# Fitting an antibody to the strands and loops of RusA

This site on the crossover junction endodeoxyribonuclease RusA mixes aromatic and aliphatic side chains with acids and bases. A binder has to cover the greasy surface without leaving buried charges unpaired. All structures and binding outcomes here are computed predictions, not laboratory measurements.

Target sequence: MSKLKLGEELINLTEFFMAMEPPTVTHQEHKVTIVNGRPVFYDPPELKAAKEKLIGNLYKYRIMEPYRTGVRLITKWCFPKKEHKDGEYRITKPDTDNLQKMLKDCMTLVGFWKDDALVASEITEKFWAKTPGIYIRIEEL

Starting antibody Fv: VH: EVQLVESGGGLVQPGGSLRLSCAASGFTISNRYIHWVRQAPGKGLEWVARIYARSRTTRYADSVKGRFTISADTSKNTAYLQMNSLRAEDTAVYYCSRNLNPTSYALSVWGQGTLVTVSS VL: DIQMTQSPSSLSASVGDRVTITCRASQDIGDFLAWYQQKPGKAPKLLIYSGDDLQSGVPSRFSGSRSGTDFTLTISSLQPEDFATYYCQQADFTDHTFGQGTKVEIK

Backbone model:
Amino acid sequence: MSKLKLGEELINLTEFFMAMEPPTVTHQEHKVTIVNGRPVFYDPPELKAAKEKLIGNLYKYRIMEPYRTGVRLITKWCFPKKEHKDGEYRITKPDTDNLQKMLKDCMTLVGFWKDDALVASEITEKFWAKTPGIYIRIEEL
Amino acid sequence: EVQLVESGGGLVQPGGSLRLSCAASGFTISNRYIHWVRQAPGKGLEWVARIYARSRTTRYADSVKGRFTISADTSKNTAYLQMNSLRAEDTAVYYCSRNLNPTSYALSVWGQGTLVTVSS
Amino acid sequence: DIQMTQSPSSLSASVGDRVTITCRASQDIGDFLAWYQQKPGKAPKLLIYSGDDLQSGVPSRFSGSRSGTDFTLTISSLQPEDFATYYCQQADFTDHTFGQGTKVEIK
């Protein structure tokens, strides 16, 4: 939900929280397997499903025009806390770089930017939370 | 042990400026939201602004946009509210407060408040 | 954007009474709602967060519940120290609007 008012000096701001269980499956979750005596890296069905889930949720927050200048992407990955404390940093897999790669790929597909190379600044955090979801904020640089 | 202490309130004329400080102790503000919430005499609570100190991401109530600036200095463990172009309706007790934890935004820690009076 | 409509604006009740205060969000806010108690001359105190979670140190007679966009604060057996004004607040990642308050008087 972007808040932009005419007559004020406001930066273009995209900021929302996707209420969902964040995916835990990333490219690094699957090991190489052996096919005909050779190692093969593969993209399993659950990774495809995770990307489809992300795209479906991101679509609700799609913007009319993609960002065309450099941006800062700010994210908070809020995983279901279970026995952990609400707001405790998650210090176990999945890795933040893998999560961010998957998210940026999905955001490119939804149309937030033409190329994720425009994301020149990233701040990301990973938590255990009572309310699972992904917080996303995009700021033009 | 965990405390927020506001300072900088006082009497100021309309159109004037004032800077409030919110000094934190017993925790580090870096991964917390610091909020300003005000309460005019005899009235309810009004949220004013917040900042996430690590990313310096800010948000303001419409009533103060363009006039107030929230900032944080993590080296001093302190947040600030710069108030410009003050109006009589800005007269209030100003509280700073902190969110409960990094994923819960309920305001669990509150300062004692500092009074700002805008009057000629 | 989001408005938080709180009711009633005031009420009087006796010690031991069950008291309910409601808060309606103008749109879906999930569980992102907090309840506060404020006594005269004091800063607000967090009672309930995330709709129904009791803050540490708050007596168990306080509880929160949600039905769609309607949230309720309940005091199961009102005590003399519960004389105060109660506020709800949208407490999420982006929006932080307070309700107008409910004053509870004890006879």
């Amino acid at each position: 939900m972007s808040k932009l008012k005419l007559g004020e000096e406001l930066i273009n701001l995209t900021e929302f929280f996707m209420a969902m269980e964040p995916p835990t499956v990333t490219h690094q979750e699957h090991k190489v397997t052996i096919v005909n005596g050779r190692p093969v890296f593969y993209d399993p069905p659950e990774l495809k499903a995770a990307k489809e889930k992300l795209i479906g949720n991101l679509y609700k927050y799609r913007i009319m025009e993609p960002y065309r200048t450099g941006v800062r992407l700010i994210t908070k990955w809020c995983f279901p806390k279970k026995e952990h404390k609400d707001g405790e940093y998650r210090i176990t897999k999945p890795d933040t770089d893998n999560l961010q790669k998957m998210l940026k790929d999905c955001m490119t597909l939804v149309g937030f930017w033409k190329d994720d190379a425009l994301v020149a600044s990233e701040i990301t955090e990973k938590f255990w939370a009572k309310t699972p979801g992904i917080y996303i904020r995009i700021e033009e640089l | 042990e965990v405390q927020l202490v506001e300072s900088g309130g006082g009497l100021v004329q309309p159109g004037g400026s004032l800077r409030l400080s919110c000094a934190a102790s017993g925790f580090t503000i870096s991964n917390r939201y610091i909020h300003w919430v005000r309460q005019a005499p005899g009235k309810g609570l009004e949220w004013v602004a917040r900042i996430y100190a690590r990313s310096r991401t800010t948000r303001y109530a419409d009533s103060v946009k363009g006039r107030f600036t929230i900032s944080a200095d993590t080296s001093k463990n302190t947040a600030y509210l710069q108030m410009n172009s003050l109006r009589a309706e800005d007269t209030a007790v100003y509280y700073c407060s902190r969110n409960l934890n990094p994923t819960s935004y309920a305001l669990s820690v509150w300062g004692q408040g500092t009074l700002v009076t805008v009057s000629s | 954007d989001i408005q938080m409509t709180q009711s009633p604006s005031s009420l009087s009740a006796s010690v031991g009474d069950r008291v309910t205060i409601t808060c309606r969000a103008s749109q879906d806010i999930g569980d992102f709602l907090a309840w506060y108690q404020q006594k005269p001359g004091k800063a607000p105190k967090l009672l309930i967060y995330s709709g129904d979670d009791l803050q540490s140190g708050v007596p168990s007679r306080f509880s929160g519940s949600r039905s769609g966009t309607d949230f309720t604060l309940t005091i199961s057996s009102l005590q003399p120290e519960d004389f105060a004004t109660y506020y709800c607040q949208q407490a999420d990642f982006t929006d932080h609007t307070f309700g107008q308050g409910t004053k509870v008087e004890i006879k």

Numbering is sequential along each chain, not by an antibody scheme. Binder residues are marked VH or VL, and unmarked residues belong to the target. Each round mutates the reference, the best design so far.

## CDR-H3 and the target loop at D86

Round 1 makes VH T57Y/T103S, and predicted engagement of the target falls sharply. In the reference, VH T57 rests against R137, while VH T103 touches C78, G87, F127 and A129 and hydrogen-bonds to D86 and the G87 backbone. The variant cannot be placed reliably, so its contacts offer no explanation.

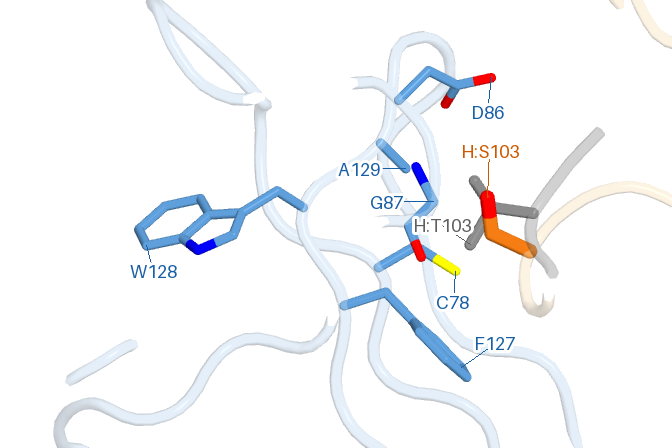
VH T103S near C78, D86 and F127, with the old side chain gray, the new one orange and target residues blue. These views use one predicted model apiece and draw its polar contacts as dashes; the text follows the consensus of the predictions, so the two can differ.

If the binder takes on VH T103L/VL F93Y in round 2, engagement will likely be impaired. Leucine cannot form threonine's side-chain hydrogen bonds, and tyrosine adds a hydroxyl where VL F93 meets F17, K76 and Y135. Either could matter, but the pose is again uncertain.

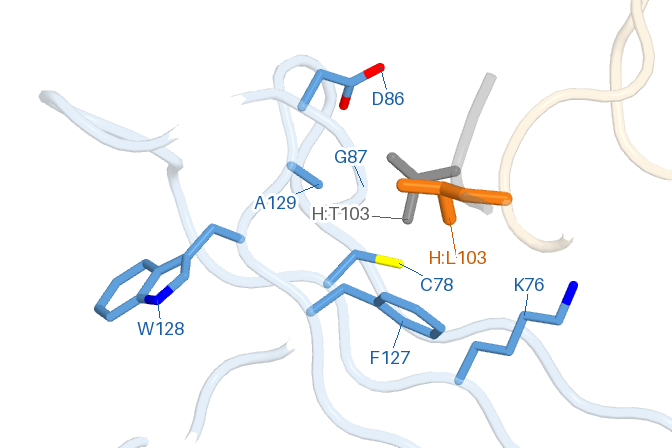
VH T103L beside C78, D86, G87 and F127.

In round 3, grafting VH N101T/S104N onto the reference improves its predicted grip. VH T101 keeps a hydrogen bond to D86 but gives up asparagine's backbone bond and G87 contact. VH 104 only grazes D86 before and after. Elsewhere, VH T57 reaches I74 and VH K65 reaches L10, so the benefit may come from a shift in seating. Both mutations carry forward.

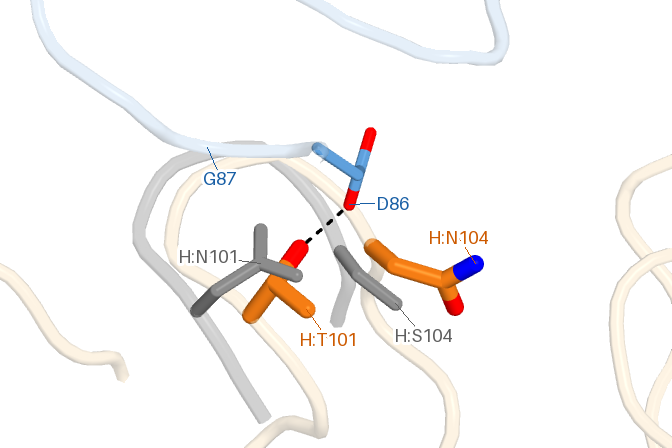
VH N101T/S104N beside D86 and G87.

## CDR-H2 and the light chain across the strands

Round 4 tests VH Y52L/VL T94S, and modelled engagement wanes. VH Y52 lies against K76 and hydrogen-bonds to E125, whereas leucine finds no lasting partner. VL S94 keeps E15 but loses threonine's contact with F16. Both smaller side chains cover less target, which may explain the decline.

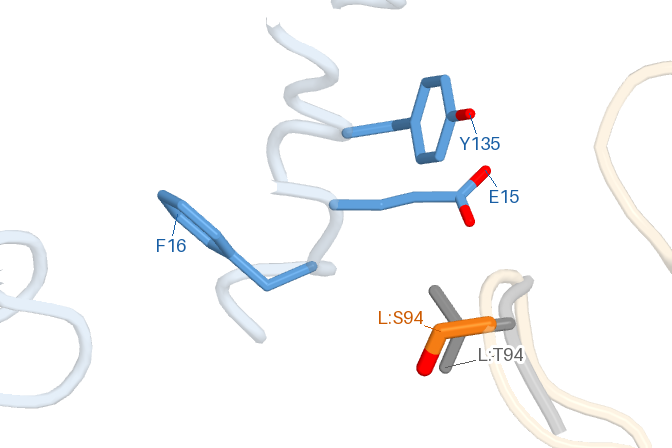
VL T94S near E15, F16 and Y135.

With VH R54L/VL F32D in round 5, engagement will likely be preserved. VH L54 merely touches E125, replacing a salt bridge there and a hydrogen bond to Y89. VL D32 abandons the ring's contacts with F17 and T131. The contacts do not explain why these losses cost so little, and the reference stays.

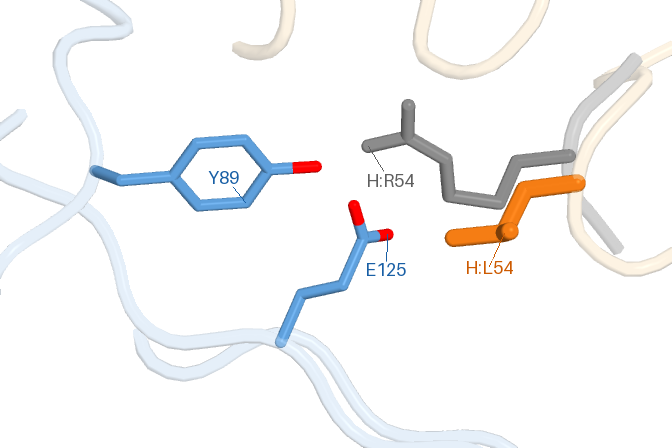
VH R54L beside Y89 and E125.

Adding VH S55D/T58F in round 6 leaves the computed grip about the same. VH D55 gains a salt bridge to K76 and a backbone hydrogen bond with R72, but sits near acidic E125, so attraction and repulsion may cancel. VH F58 adds contact with L10 and retains the backbone bond to R137. Neither mutation is kept.

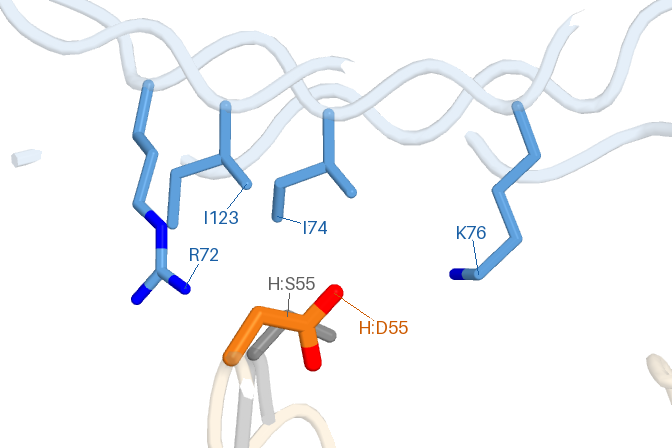
VH S55D among R72, I74, K76 and I123.

## The F127 patch and the R137 flank

Round 7 introduces VH T103I/VL D92S, and predicted engagement intensifies. VH I103 gives up threonine's hydrogen bonds to D86 and G87 and nestles against C78, G87, F127 and A129. VL 92 has no stable target contact in either form.

Isoleucine shares threonine's branched beta carbon, which serine and leucine lack, so this patch may reward shape as well as hydrophobicity. That remains an inference, since none of these mutations is tested alone. The pair becomes the reference.

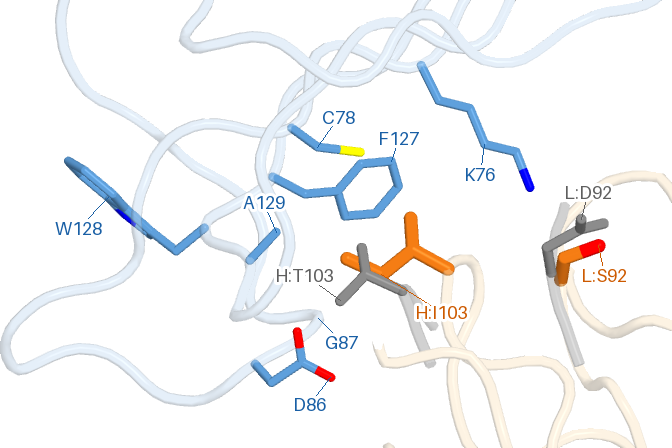
VH T103I/VL D92S, with C78, D86, G87, F127 and A129.

If the binder acquires VH T57K/Y105W in round 8, engagement is expected to be severely impaired. VH T57 lies against I74 and R137, and VH Y105 just brushes K76. Lysine might repel R137 and tryptophan might crowd the interface, but no dependable pose emerges to support either idea.

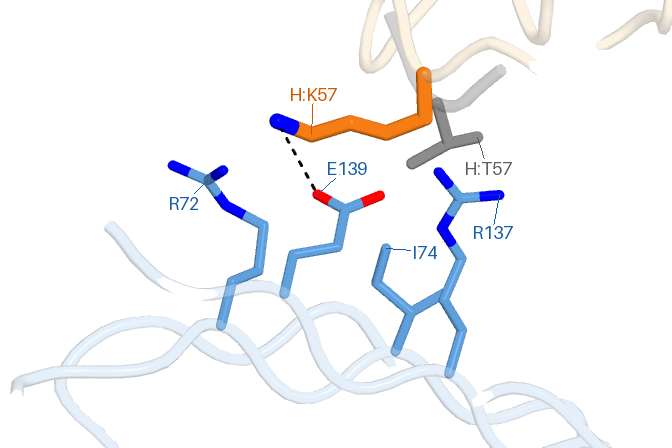
VH T57K near R72, I74, R137 and E139.

## CDR-L3 against F17 and Y135

Grafting VH Y52L/VL F93W onto the reference in round 9 loosens its modelled grip. VH Y52 only skims E125 in this reference, and leucine loses even that. VL W93 keeps F17 and Y135 and extends to K76 and C78. Wider contact does not ensure a better design, and the cause of the decline is unclear.

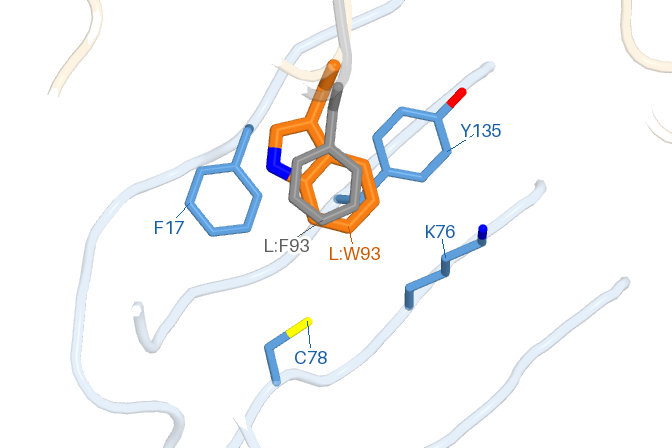
VL F93W among F17, K76, C78 and Y135.

Round 10 makes VH Y33F/VL F93L, and computed engagement wanes steeply. VH F33 lacks the hydroxyl that hydrogen-bonds to K76, while VL L93 holds Y135 but loses F17. A flat ring may span these two target aromatics better than leucine does, although the mutations' effects cannot be separated.

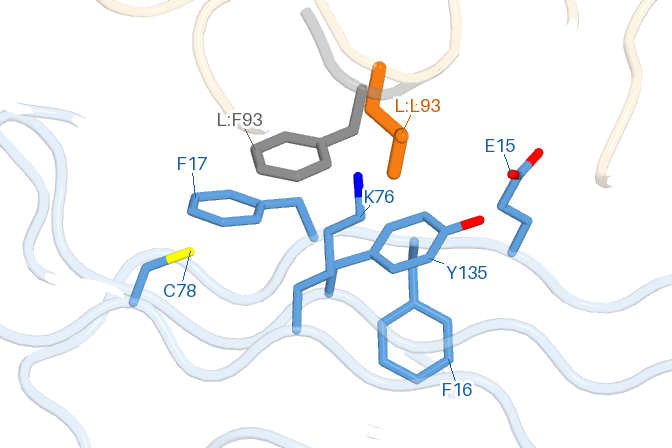
VL F93L near F17, K76 and Y135.

With VH T58I/VL F93Y in round 11, engagement will likely hold steady. VH I58 keeps the backbone bond to R137, and VL Y93 still spans F17 and Y135. The bond from VH Y33 to K76 disappears, suggesting that its loss alone does not account for round 10. The reference is retained.

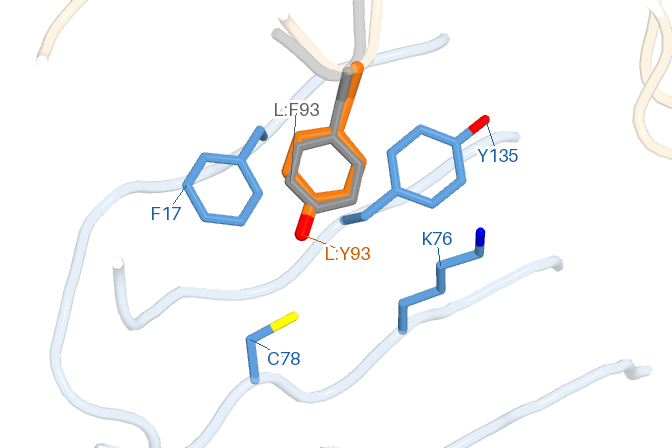
VL F93Y beside F17, C78 and Y135.

## The light-chain loops and CDR-H2 around E15 to A19

In round 12, adding VH S55D/VL G30L tightens the predicted grip. VL L30 covers F17 and A19, where glycine has no persistent contact, and neighboring VL D31 gains a salt bridge to K130 and a hydrogen bond to T131. VH D55 settles against I123, which serine only grazes. Added nonpolar burial and polar pairing plausibly work together, and both mutations enter the reference.

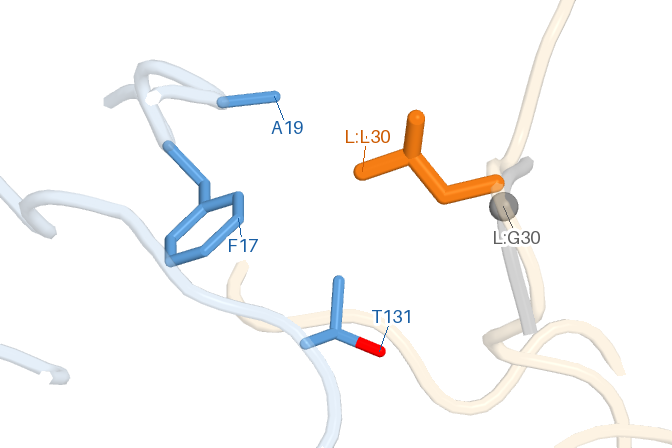
VL G30L beside F17, A19 and T131.

Round 13 tests VH N31S/VL T94V, and modelled engagement persists essentially unchanged. VH S31 drops a faint contact with Y89, while VL V94 touches E15 as threonine does, suggesting that the hydroxyl is dispensable. Elsewhere, VH Y105 gains a hydrogen bond to K76 and VH Y52 loses its packing. The pair is not kept.

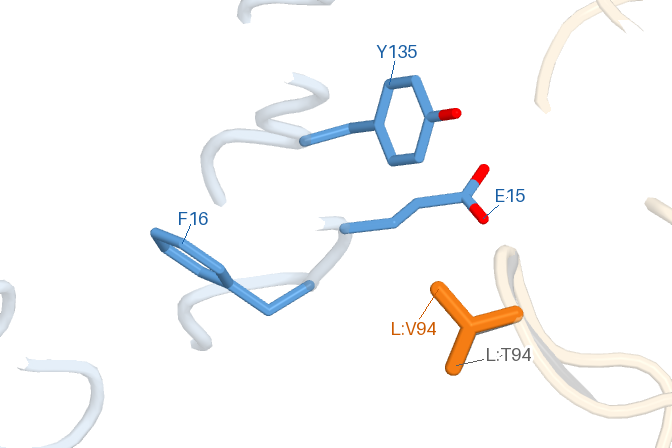
VL T94V near E15, F16 and Y135.

If the binder takes on VL L30W/F32L in round 14, engagement will likely suffer. VL W30 retains A19 and VL L32 retains T131, but both let go of F17. Round 5 tolerates losing the VL F32 contacts, so the trouble may be tryptophan's fit or the uncovering of F17 at both positions.

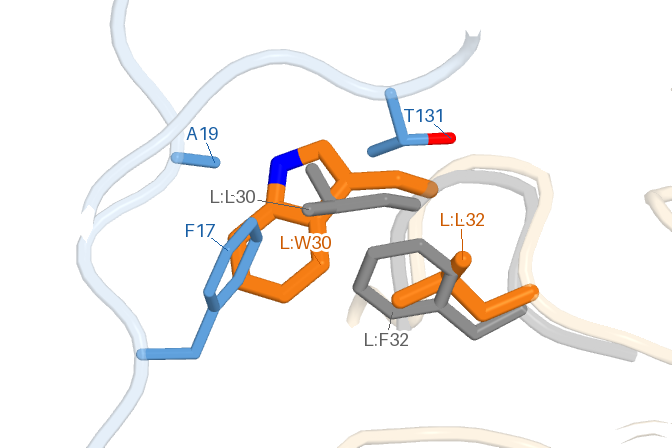
VL L30W/F32L around F17, A19 and T131.

Grafting VH T57Y/VL S50D onto the reference in round 15 weakens its predicted grip. VH Y57 keeps R137 and adds a hydrogen bond to E15, while VH D55 trades I123 for a salt bridge to R137. VL D50 preserves serine's contacts with K130 but brings negative charge close to D86, a repulsion that may outweigh the new bonds.

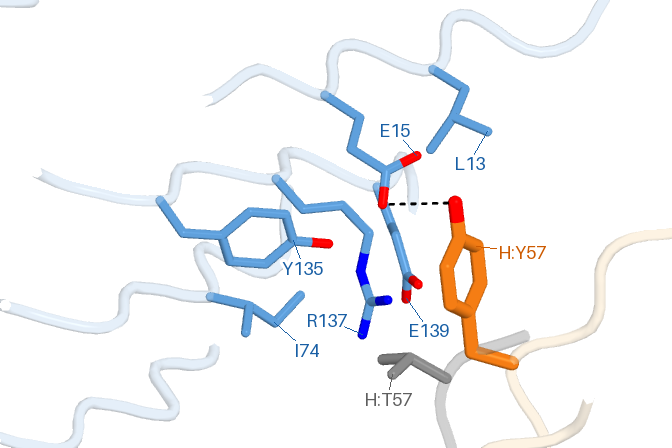
VH T57Y among E15, I74 and R137.

## The interface as a whole

The best design is the round 12 reference, carrying VH S55D/N101T/T103I/S104N and VL G30L/D92S. It is predicted to bind far better than the start, and its interface is modelled with confidence.

Its sequence: VH: EVQLVESGGGLVQPGGSLRLSCAASGFTISNRYIHWVRQAPGKGLEWVARIYARDRTTRYADSVKGRFTISADTSKNTAYLQMNSLRAEDTAVYYCSRNLTPINYALSVWGQGTLVTVSS VL: DIQMTQSPSSLSASVGDRVTITCRASQDILDFLAWYQQKPGKAPKLLIYSGDDLQSGVPSRFSGSRSGTDFTLTISSLQPEDFATYYCQQASFTDHTFGQGTKVEIK

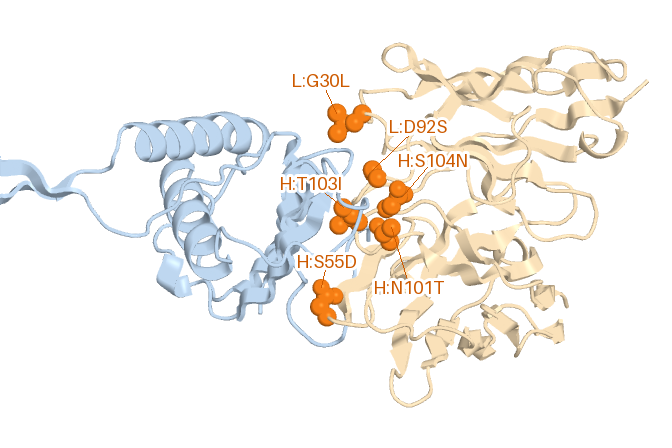
The final complex, with the target pale blue, the binder pale orange and side chains that differ from the start as orange spheres.

The predictions favor nonpolar cover on two patches. Isoleucine at VH 103 lies over C78, F127 and A129, with VH P102 alongside. Leucine at VL 30 and phenylalanine at VL 93, where tyrosine also appears tolerable, cover the surface formed by F17, A19 and Y135. Because the mutations come in pairs, these individual preferences are inferred.

Around those patches, the favored design matches charges. VH R50 and VH R59 pair with E15, VH R54 with E125, and aspartates at VL 31, 52 and 53 with K130. Tyrosines at VH 33 and 52 hydrogen-bond to K76 and E125, respectively, and VH N104 to D86. VH 58 makes a backbone bond and accepts varied side chains.

The predictions disfavor combinations that put a long or bulky residue at VH 57, leucine at VH 52, serine or leucine at VH 103, tryptophan at VL 30 or 93, or an acid at VL 50 near D86. They also argue against removing the VH Y33 hydroxyl together with the VL F93 ring.